An antibody Fv against a helix-turn-helix type 11 domain protein, residue by residue

The target is a helix-turn-helix type 11 domain-containing protein known from marine sediment metagenome sequence, and the stretch used here may be one domain of it. Helix-turn-helix domains are best known for binding DNA. The binder is an antibody Fv: a heavy-chain variable domain (HC) and a light-chain variable domain (LC). The structures are computed models, and the binding effects described, however plausible, are predictions that nobody has measured.

Target sequence: MVTAVGSPVIAVLADLPHILGVGRENAMTGATLAARFGHRSDRAVRLAIRQLIDEGLPVASETTAPAGFFIANTQEEVDTYAKALRARLIEDAKRRRDFLRAAKQVKHPGQLPLI

Starting binder, HC then LC: VH: QVQLQQSGAELVKPGASVKLSCKASGYTFTSYQMYWVKQRPGQGLEWIGEINPENGRTNFNEKFKSKATLTVDKSSSTAYMQLSSLTSEDSAVYYCTRMGATAYWGQGTLVTVSA VL: DIQMTQSPASLSVSVGETVTITCRASENVGSVLAWYQQKQGKSPQLLVYAASYLADGVPSRFSGSGSGTQYSLKINSLQSEDFGSYYCQHRFRPPITFGGGTKLEIK

Predicted starting complex, target first:
């Protein structure tokens, strides 16, 4: 059994809430945040953000410039990101429905008998 | 070796301003936030604010927002804090620090405000 | 602002005893909590980050625990060099706040 002292995610978690910008105009990309910790990818940053959201820190993201992650600080910022998340949920639900409709023919895999 | 070397003790009159310095060495200055902390004699620690040395962005404790101004000089790897309109309540030791999973503190600068 | 309530305010104990210092946050701080030791006349030194992880070079007699709003620092088999003040600190969201401190005096 190996006792871990710390992980890349835990090191990021310890610093990230005060490295993140407050407000939409202070968004920082995952790559920029990862570089701060010497990481080649933003995986640890994204995992830490997910955990911070679970713990109640309102970390939002934006894809238009300035793109990236920020701490939401106004109701408008909260509503904008929540609306974006809801739109993704709706699109995923449509995709799931359309996939299941397209896959109806797969429910009869026995059309080609073993002989 | 990471080192934060702070400027020497200050004796100043009420109403004056003072500018404290914190010279960083042994790490990439622009990659880490610089934090400032106040400690009055026999008292605990208070966060004043922080600065991102890469772009000069600051966050402040609301209590200190009109009292402190934070700046950096990238070329000398030096952070500065100016305290304005000094009163006896501003008499304290002031620390610069790089916080996180690894933390480094300056040796502190004593500011004494005396009529 | 998240208030950090630290107890006890002071403690007088003998070498070899076990000490527990507690820190209560007014709301969840997501285990983004640190413990510092400050010896008289010196700068604070990091002991624990992220609630339970020891900083480099910190003796294993120190341990941190807790989650949510309740956190503890434990010192097993107290040594004479452990006297000083101890502070908890959250960094979960601005502003950063510290506990009021615990002064540990060796009897």
């Amino acid at each position: 059994m190996v006792t871990a002292v710390g992980s890349p995610v835990i090191a990021v978690l310890a610093d990230l809430p005060h490295i993140l910008g407050v407000g939409r105009e202070n968004a920082m990309t995952g790559a920029t945040l990862a570089a701060r910790f010497g990481h080649r990818s933003d995986r640890a940053v994204r995992l830490a953000i997910r955990q911070l959201i679970d713990e109640g820190l309102p970390v939002a993201s934006e894809t238009t410039a300035p793109a990236g992650f920020f701490i939401a600080n106004t109701q408008e910022e909260v509503d904008t990101y929540a609306k974006a998340l809801r739109a993704r949920l709706i699109e995923d639900a449509k995709r799931r429905r359309d996939f299941l409709r397209a896959a109806k023919q797969v429910k009869h895999p026995g059309q080609l008998p073993l002989i | 070796q990471v080192q934060l070397q702070q400027s020497g003790a200050e004796l100043v009159k009420p109403g004056a301003s003072v500018k404290l310095s914190c010279k960083a060495s042994g790490y990439t200055f622009t990659s880490y936030q610089m934090y400032w902390v106040k400690q009055r004699p026999g008292q605990g620690l208070e966060w004043i604010g922080e600065i991102n040395p890469e772009n000069g962005r600051t966050n402040f404790n609301e209590k200190f927002k009109s009292k402190a101004t934070l700046t950096v000089d990238k070329s000398s790897s030096t952070a500065y804090m100016q305290l304005s309109s000094l009163t006896s309540e501003d008499s304290a030791v002031y620390y610069c620090t790089r916080m996180g999973a690894t933390a480094y503190w300056g040796q502190g600068t004593l500011v004494t405000v005396s009529a | 602002d998240i208030q950090m309530t630290q107890s006890p305010a002071s403690l007088s104990v003998s070498v070899g005893e076990t000490v527990t210092i507690t820190c209560r946050a007014s709301e969840n701080v997501g285990s983004v909590l640190a413990w510092y030791q400050q010896k008289q006349g010196k700068s604070p030194q990091l002991l624990v980050y992220a609630a339970s992880y020891l900083a480099d070079g910190v003796p294993s007699r120190f341990s941190g625990s807790g989650s949510g709003t309740q956190y503890s620092l434990k010192i097993n088999s107290l040594q004479s060099e452990d006297f000083g003040s101890y502070y908890c600190q959250h960094r979960f969201r601005p502003p950063i706040t510290f506990g009021g401190g615990t002064k540990l005096e060796i009897k």

Numbering runs sequentially along each chain, so it may differ from the usual antibody schemes.

The modelled site is mostly helical and mixes greasy and charged patches. I10, L13 and A14 of the target offer a nonpolar surface; D15, H18, R36 and E55 offer charge or hydrogen bonds; L52, G56 and L57 form a second nonpolar area. In the starting design, HC reaches H18 through Q33 and E50, and R36 through the backbone of S31. LC R91 forms a salt bridge with D15, LC N28 hydrogen-bonds to E55, and LC F92 rests against L52, E55, G56 and L57. LC V32, Y49 and Y53 cover the patch around I10, L13 and A14.

Each trial makes one replacement in the best design so far, called the template, and is compared with it.

Trial 1. The replacement is HC A101M, in CDR-H3. I'd call A101M a clear loser for binding the target, as predicted, so the template stays as it is. A101 is a small residue lying against the target's A11. With methionine there, the model gives no reliable placement of the binder, so the new contacts can't be read. A plausible reason is size: the longer side chain may crowd this close contact.

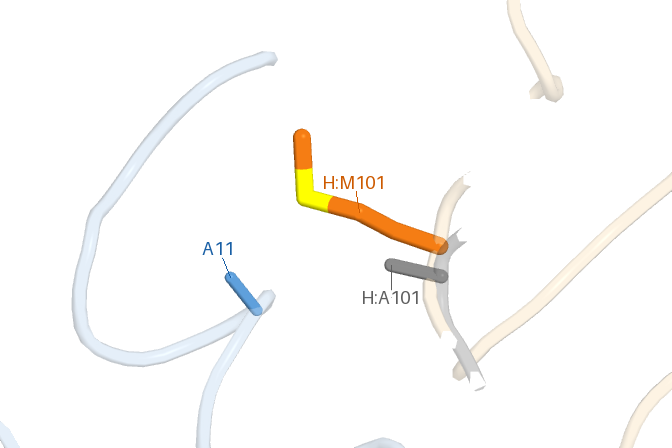
HC A101M beside target residue A11, with the old side chain in gray, the new one in orange and the target in blue. Each close-up shows one of several predicted models, with close polar atoms joined by dashes; the text counts only contacts that most of the models share.

Trial 2. The replacement is HC E50K, in CDR-H2. If E50K is introduced, the predicted verdict for binding is severe impairment, and the template is kept. E50 hydrogen-bonds to the target's H18 and also lies against it. Lysine swaps the acid for a base, and the model no longer settles on a trustworthy arrangement. The likely problem is charge: H18 loses its acidic partner and faces a positive group instead.

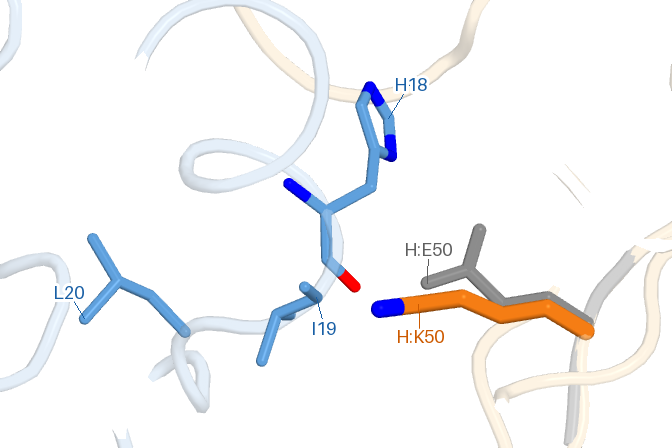
HC E50K near target residues H18, I19 and L20, with the variant laid onto the earlier design's pose.

Trial 3. The replacement is LC A50N, in CDR-L2. When you put A50N into the binder, predicted affinity for the target falls steeply, and the template is unchanged. A50 only grazes I10 of the target, at the edge of the nonpolar patch. No dependable pose emerges for the asparagine variant. Perhaps its polar amide is a poor match for such greasy surroundings.

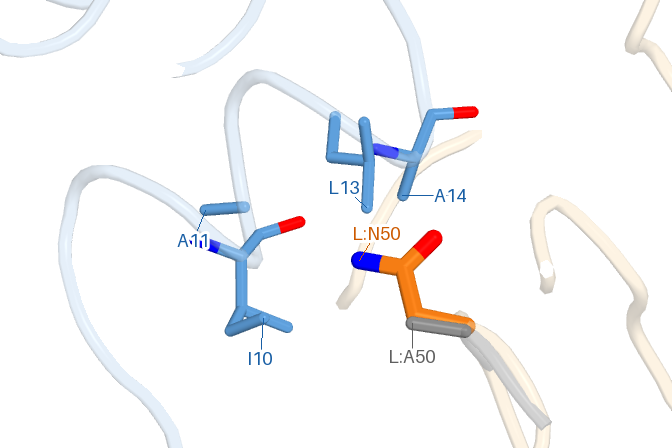
LC A50N near target residues I10, A11, L13 and A14, with the variant laid onto the earlier design's pose.

Trial 4. The replacement is LC G30N, in CDR-L1. It seems that the G30N variant binds the target much less strongly than the template in the predictions, so it is set aside. G30 makes only slight contact with the target's L13 and E55. With asparagine, the modelled interface becomes too uncertain to interpret. Glycine has no side chain, so the simplest suspicion is that there is little room for one here.

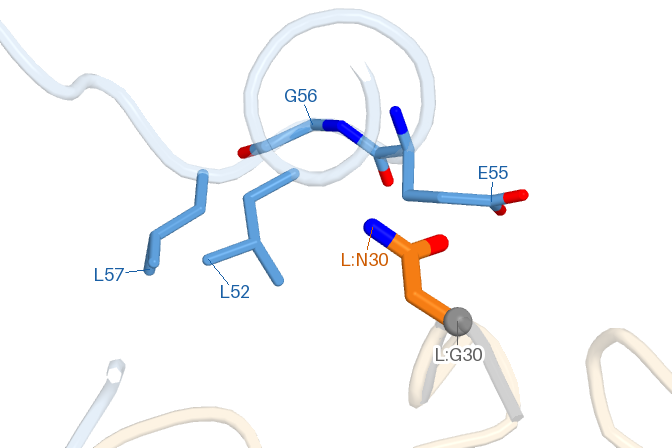
LC G30N near target residues L52, E55, G56 and L57, with the variant laid onto the earlier design's pose.

Trial 5. The replacement is LC G30A, at the same CDR-L1 position. I'd call G30A a loser for binding the target, again by prediction, though the drop is less severe than with asparagine. The template stands. Alanine adds just one methyl group where G30 skims L13 and E55, yet the model again offers no firm pose. That fits the idea that space is tight at this position.

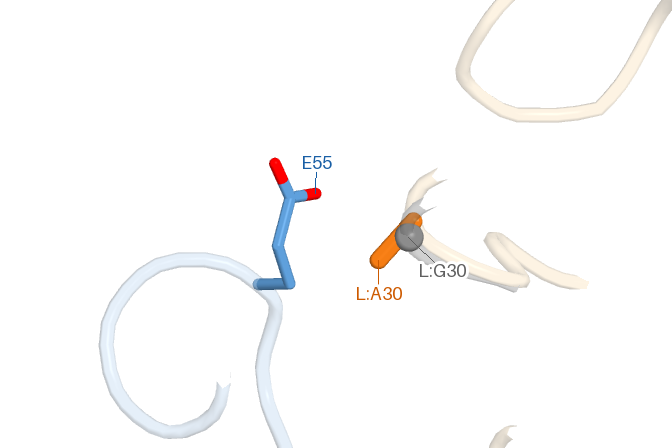
LC G30A beside target residue E55, with the variant laid onto the earlier design's pose.

Trial 6. The replacement is LC R93P, in CDR-L3. If R93P is introduced, the predicted verdict for binding is impairment, and the template does not change. R93 has only light contact with P17, H18 and L57 of the target, and the proline variant has no reliable pose to compare. The contacts therefore explain little. Losing a long, charged side chain may contribute, but that is a guess.

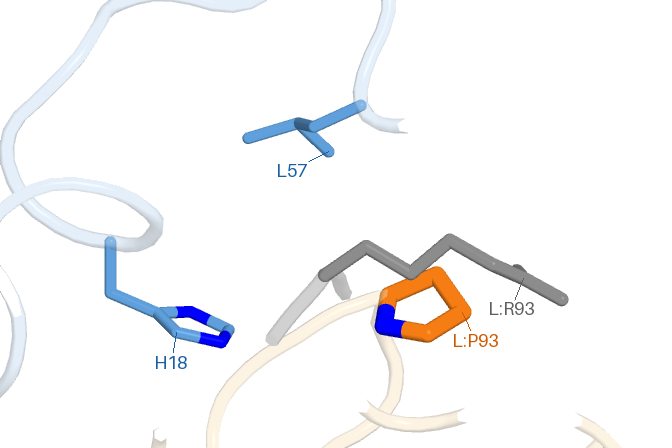
LC R93P near target residues H18 and L57, with the variant laid onto the earlier design's pose.

Trial 7. The replacement is HC G100R, in CDR-H3. When you put G100R into the binder, predicted affinity for the target rises, and this variant becomes the new template. G100 merely brushes D15. R100 lies snugly against D15, and its side chain hydrogen-bonds to the backbone of R36, although two positive charges now sit close together. Elsewhere, HC Y35 gains a hydrogen bond to H18 and the backbone of HC A101 gains one to D15. In exchange, HC E50 loses its bond to H18, HC A101 its contact with A11, and LC R91 its bond to the backbone of A14. The gain probably owes something to a basic side chain meeting the acidic D15.

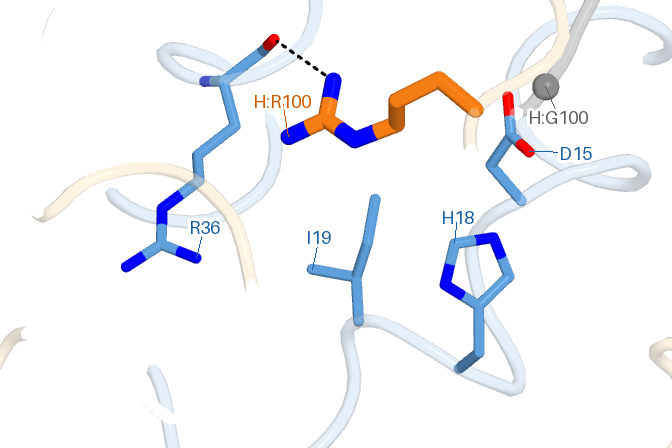
HC G100R near target residues D15, H18, I19 and R36.

Trial 8. The replacement is LC A50L, in CDR-L2. It seems that the A50L variant binds the target more strongly than the template, by prediction, and it is carried forward. A50 hardly reaches I10 and A14; L50 fills in against I10, L13 and A14. HC N52 also picks up a hydrogen bond to R36. The likely reason is a larger nonpolar side chain on a nonpolar patch, the reverse of the asparagine tried here earlier.

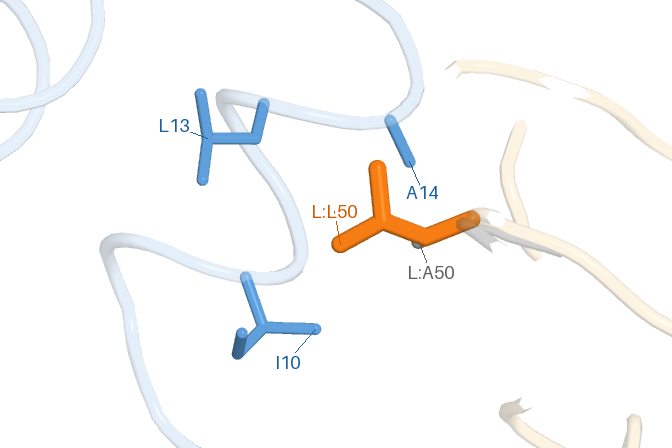
LC A50L against target residues I10, L13 and A14.

Trial 9. The replacement is LC L50M, at the position just changed. I'd call L50M a heavy loser for binding the target in the predictions, and the template keeps its leucine. Methionine is also nonpolar and touches the same three residues, I10, L13 and A14, so the local contacts do not explain the drop. What changes lies on the other chain: HC Y35 loses its hydrogen bonds to H18 and to that residue's backbone, and HC R100 loses its contact with I19. Why a swap on LC should disturb them is not clear.

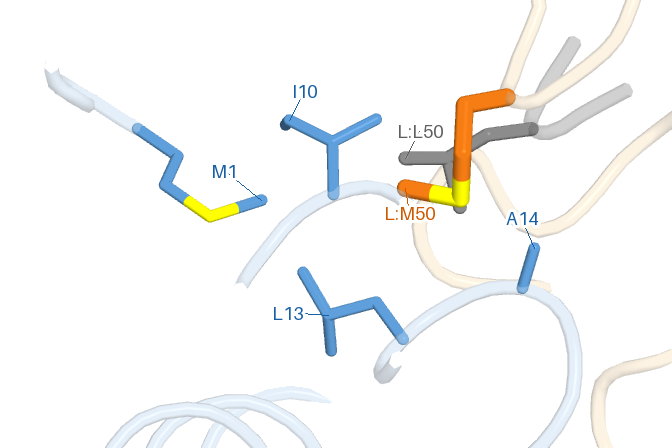
LC L50M near target residues M1, I10, L13 and A14.

Trial 10. The replacement is HC A101M, the same one as in trial 1 but now in a binder carrying HC R100 and LC L50. If A101M is introduced here, the predicted verdict for binding is no real change, and the template is kept. The backbone of residue 101 still hydrogen-bonds to D15, and the methionine side chain adds contact with A11 and A14. Any crowding seems to depend on the surrounding design, and the extra nonpolar contact brings no visible benefit.

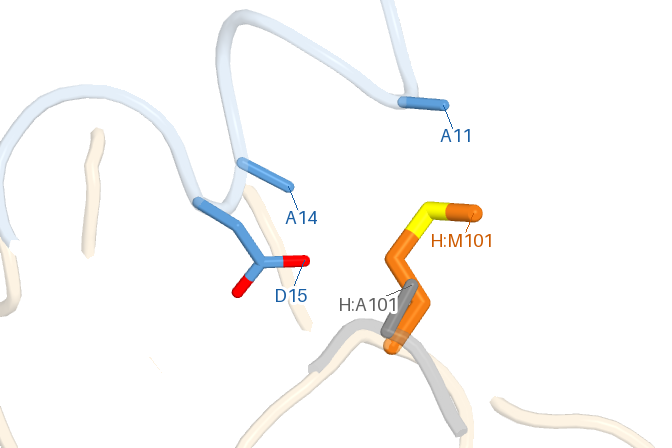
HC A101M near target residues A11, A14 and D15.

Trial 11. The replacement is HC S31E, in CDR-H1. When you put S31E into the binder, predicted affinity for the target holds about level, so the template remains. The backbone of residue 31 hydrogen-bonds to R36 before and after, a contact that does not rely on the side chain. However, HC N52 loses its own hydrogen bond to R36. An acid near a basic residue could be expected to help, and that loss may cancel the benefit.

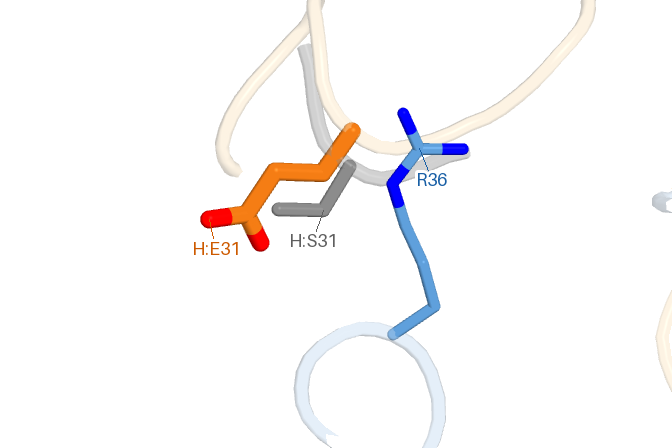
HC S31E beside target residue R36.

Trial 12. The replacement is LC N28L, in CDR-L1. It seems that the N28L variant binds the target less strongly than the template, as modelled, and it is dropped. The N28 side chain hydrogen-bonds to both the side chain and the backbone of E55; L28 just grazes that residue. The HC S31 backbone bond to R36 and the contact of LC P94 with I71 disappear too. The likely cause is polarity: leucine cannot replace hydrogen bonds to a charged glutamate.

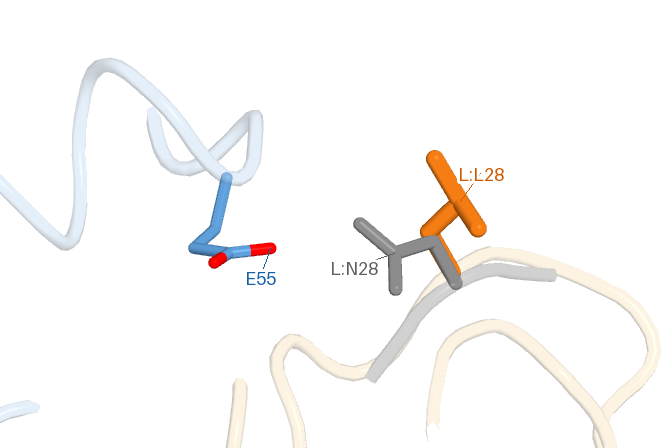
LC N28L beside target residue E55.

Trial 13. The replacement is LC G30K, in CDR-L1. I'd call G30K a serious loser for binding the target, by prediction, and the template is untouched. G30 lies lightly against E55, so a positive lysine might look attractive on charge alone. Instead the model finds no convincing pose. As with asparagine and alanine, the added side chain itself may be the trouble, whatever its charge.

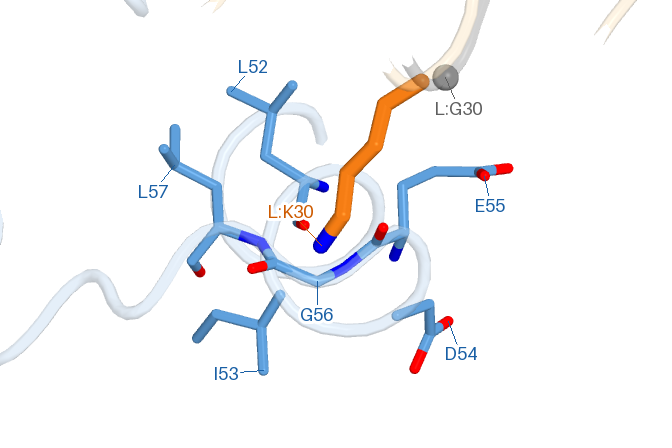
LC G30K near target residues L52, I53, D54, E55, G56 and L57, with the variant laid onto the earlier design's pose.

Trial 14. The replacement is LC R91G, in CDR-L3. If R91G is introduced, the predicted verdict for binding is marked impairment, and the template retains its arginine. R91 forms a salt bridge with D15 and lies along H18. Glycine keeps only a backbone hydrogen bond to H18. HC R100 also loses its contact with I19, and LC P94 its contact with I71. Losing the charge pair with D15 is the most natural explanation.

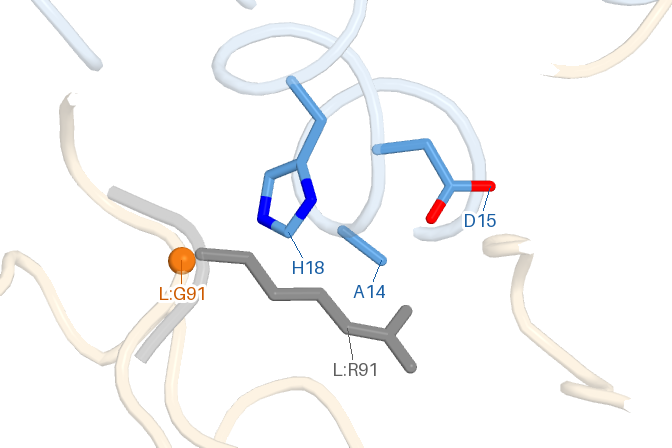
LC R91G near target residues A14, D15 and H18.

Trial 15. The replacement is HC N52D, in CDR-H2. When you put N52D into the binder, predicted affinity for the target rises, and the variant becomes the template. N52 hydrogen-bonds to R36; D52 forms a salt bridge with it. HC Q33 now hydrogen-bonds to the backbone of I19 and rests against that residue, while HC R100 no longer sits uncomfortably near R36. The S31 backbone bond to R36 is lost. The gain probably reflects opposite charges pairing at R36.

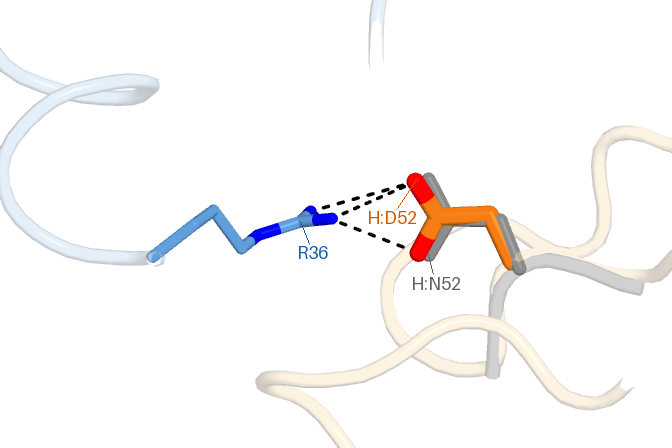
HC N52D beside target residue R36.

Trial 16. The replacement is HC Q33N, in CDR-H1. It seems that the Q33N variant binds the target far less strongly than the template, in the model's view, and it is not adopted. Q33 hydrogen-bonds to the backbone of I19 and lies against its side chain. N33 keeps no lasting contact with the target, and the whole binder adopts a different pose. Asparagine carries the same amide on a shorter side chain, so lost reach is a reasonable inference.

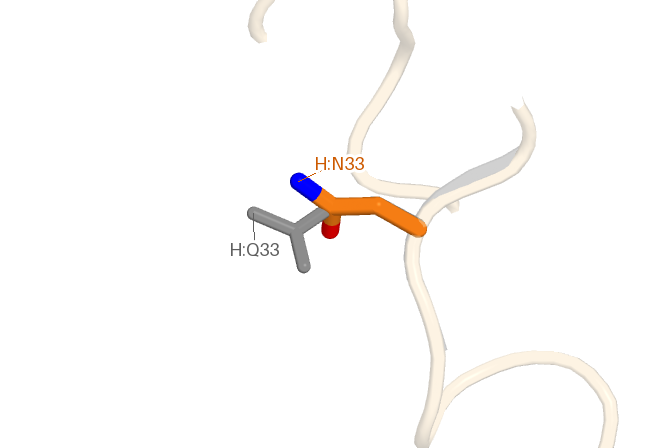
HC Q33N, with the old binder laid onto the new pose and no target residue close enough to be drawn.

The best design is therefore the one from trial 15, carrying HC G100R, LC A50L and HC N52D. Its predicted improvement over the starting binder is large, and its modelled interface is confident.

Final binder, HC then LC: VH: QVQLQQSGAELVKPGASVKLSCKASGYTFTSYQMYWVKQRPGQGLEWIGEIDPENGRTNFNEKFKSKATLTVDKSSSTAYMQLSSLTSEDSAVYYCTRMRATAYWGQGTLVTVSA VL: DIQMTQSPASLSVSVGETVTITCRASENVGSVLAWYQQKQGKSPQLLVYLASYLADGVPSRFSGSGSGTQYSLKINSLQSEDFGSYYCQHRFRPPITFGGGTKLEIK

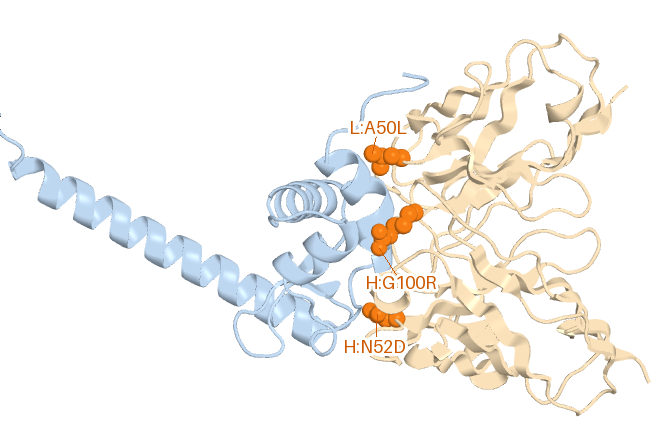
The whole final complex, with the target in pale blue, the binder in pale orange and the side chains that differ from the start as orange spheres.

What this target wants from a binder, as far as the predictions go, is charge matched to charge around a well-fitted nonpolar contact. For R36, they favor an acid at HC 52. For D15, they favor arginine at LC 91, and a long basic residue at HC 100, which also reaches the backbone of R36. For E55, they favor a polar, hydrogen-bonding asparagine at LC 28 over a greasy leucine.

On the patch of I10, L13 and A14, leucine at LC 50 is favored. Polar asparagine does badly there in the starting design, and methionine does badly later despite similar contacts, so being nonpolar is not enough. At HC 33, glutamine's length appears to matter. LC 30 should stay glycine, since every side chain tried there is predicted to hurt.

Other lessons are softer. Reversing the charge at HC 50 looks harmful, but it was tried only in the starting design, and E50 has no listed contact in the final one. At LC 93, arginine is preferred to proline, and in the final model it hydrogen-bonds to the backbone of G56. HC 101 tolerates methionine only in the improved design, and HC 31 accepts glutamate without gain. HC Y35, which bonds to H18, and LC F92, which covers L52, E55, G56 and L57, look important from their contacts, but neither was varied.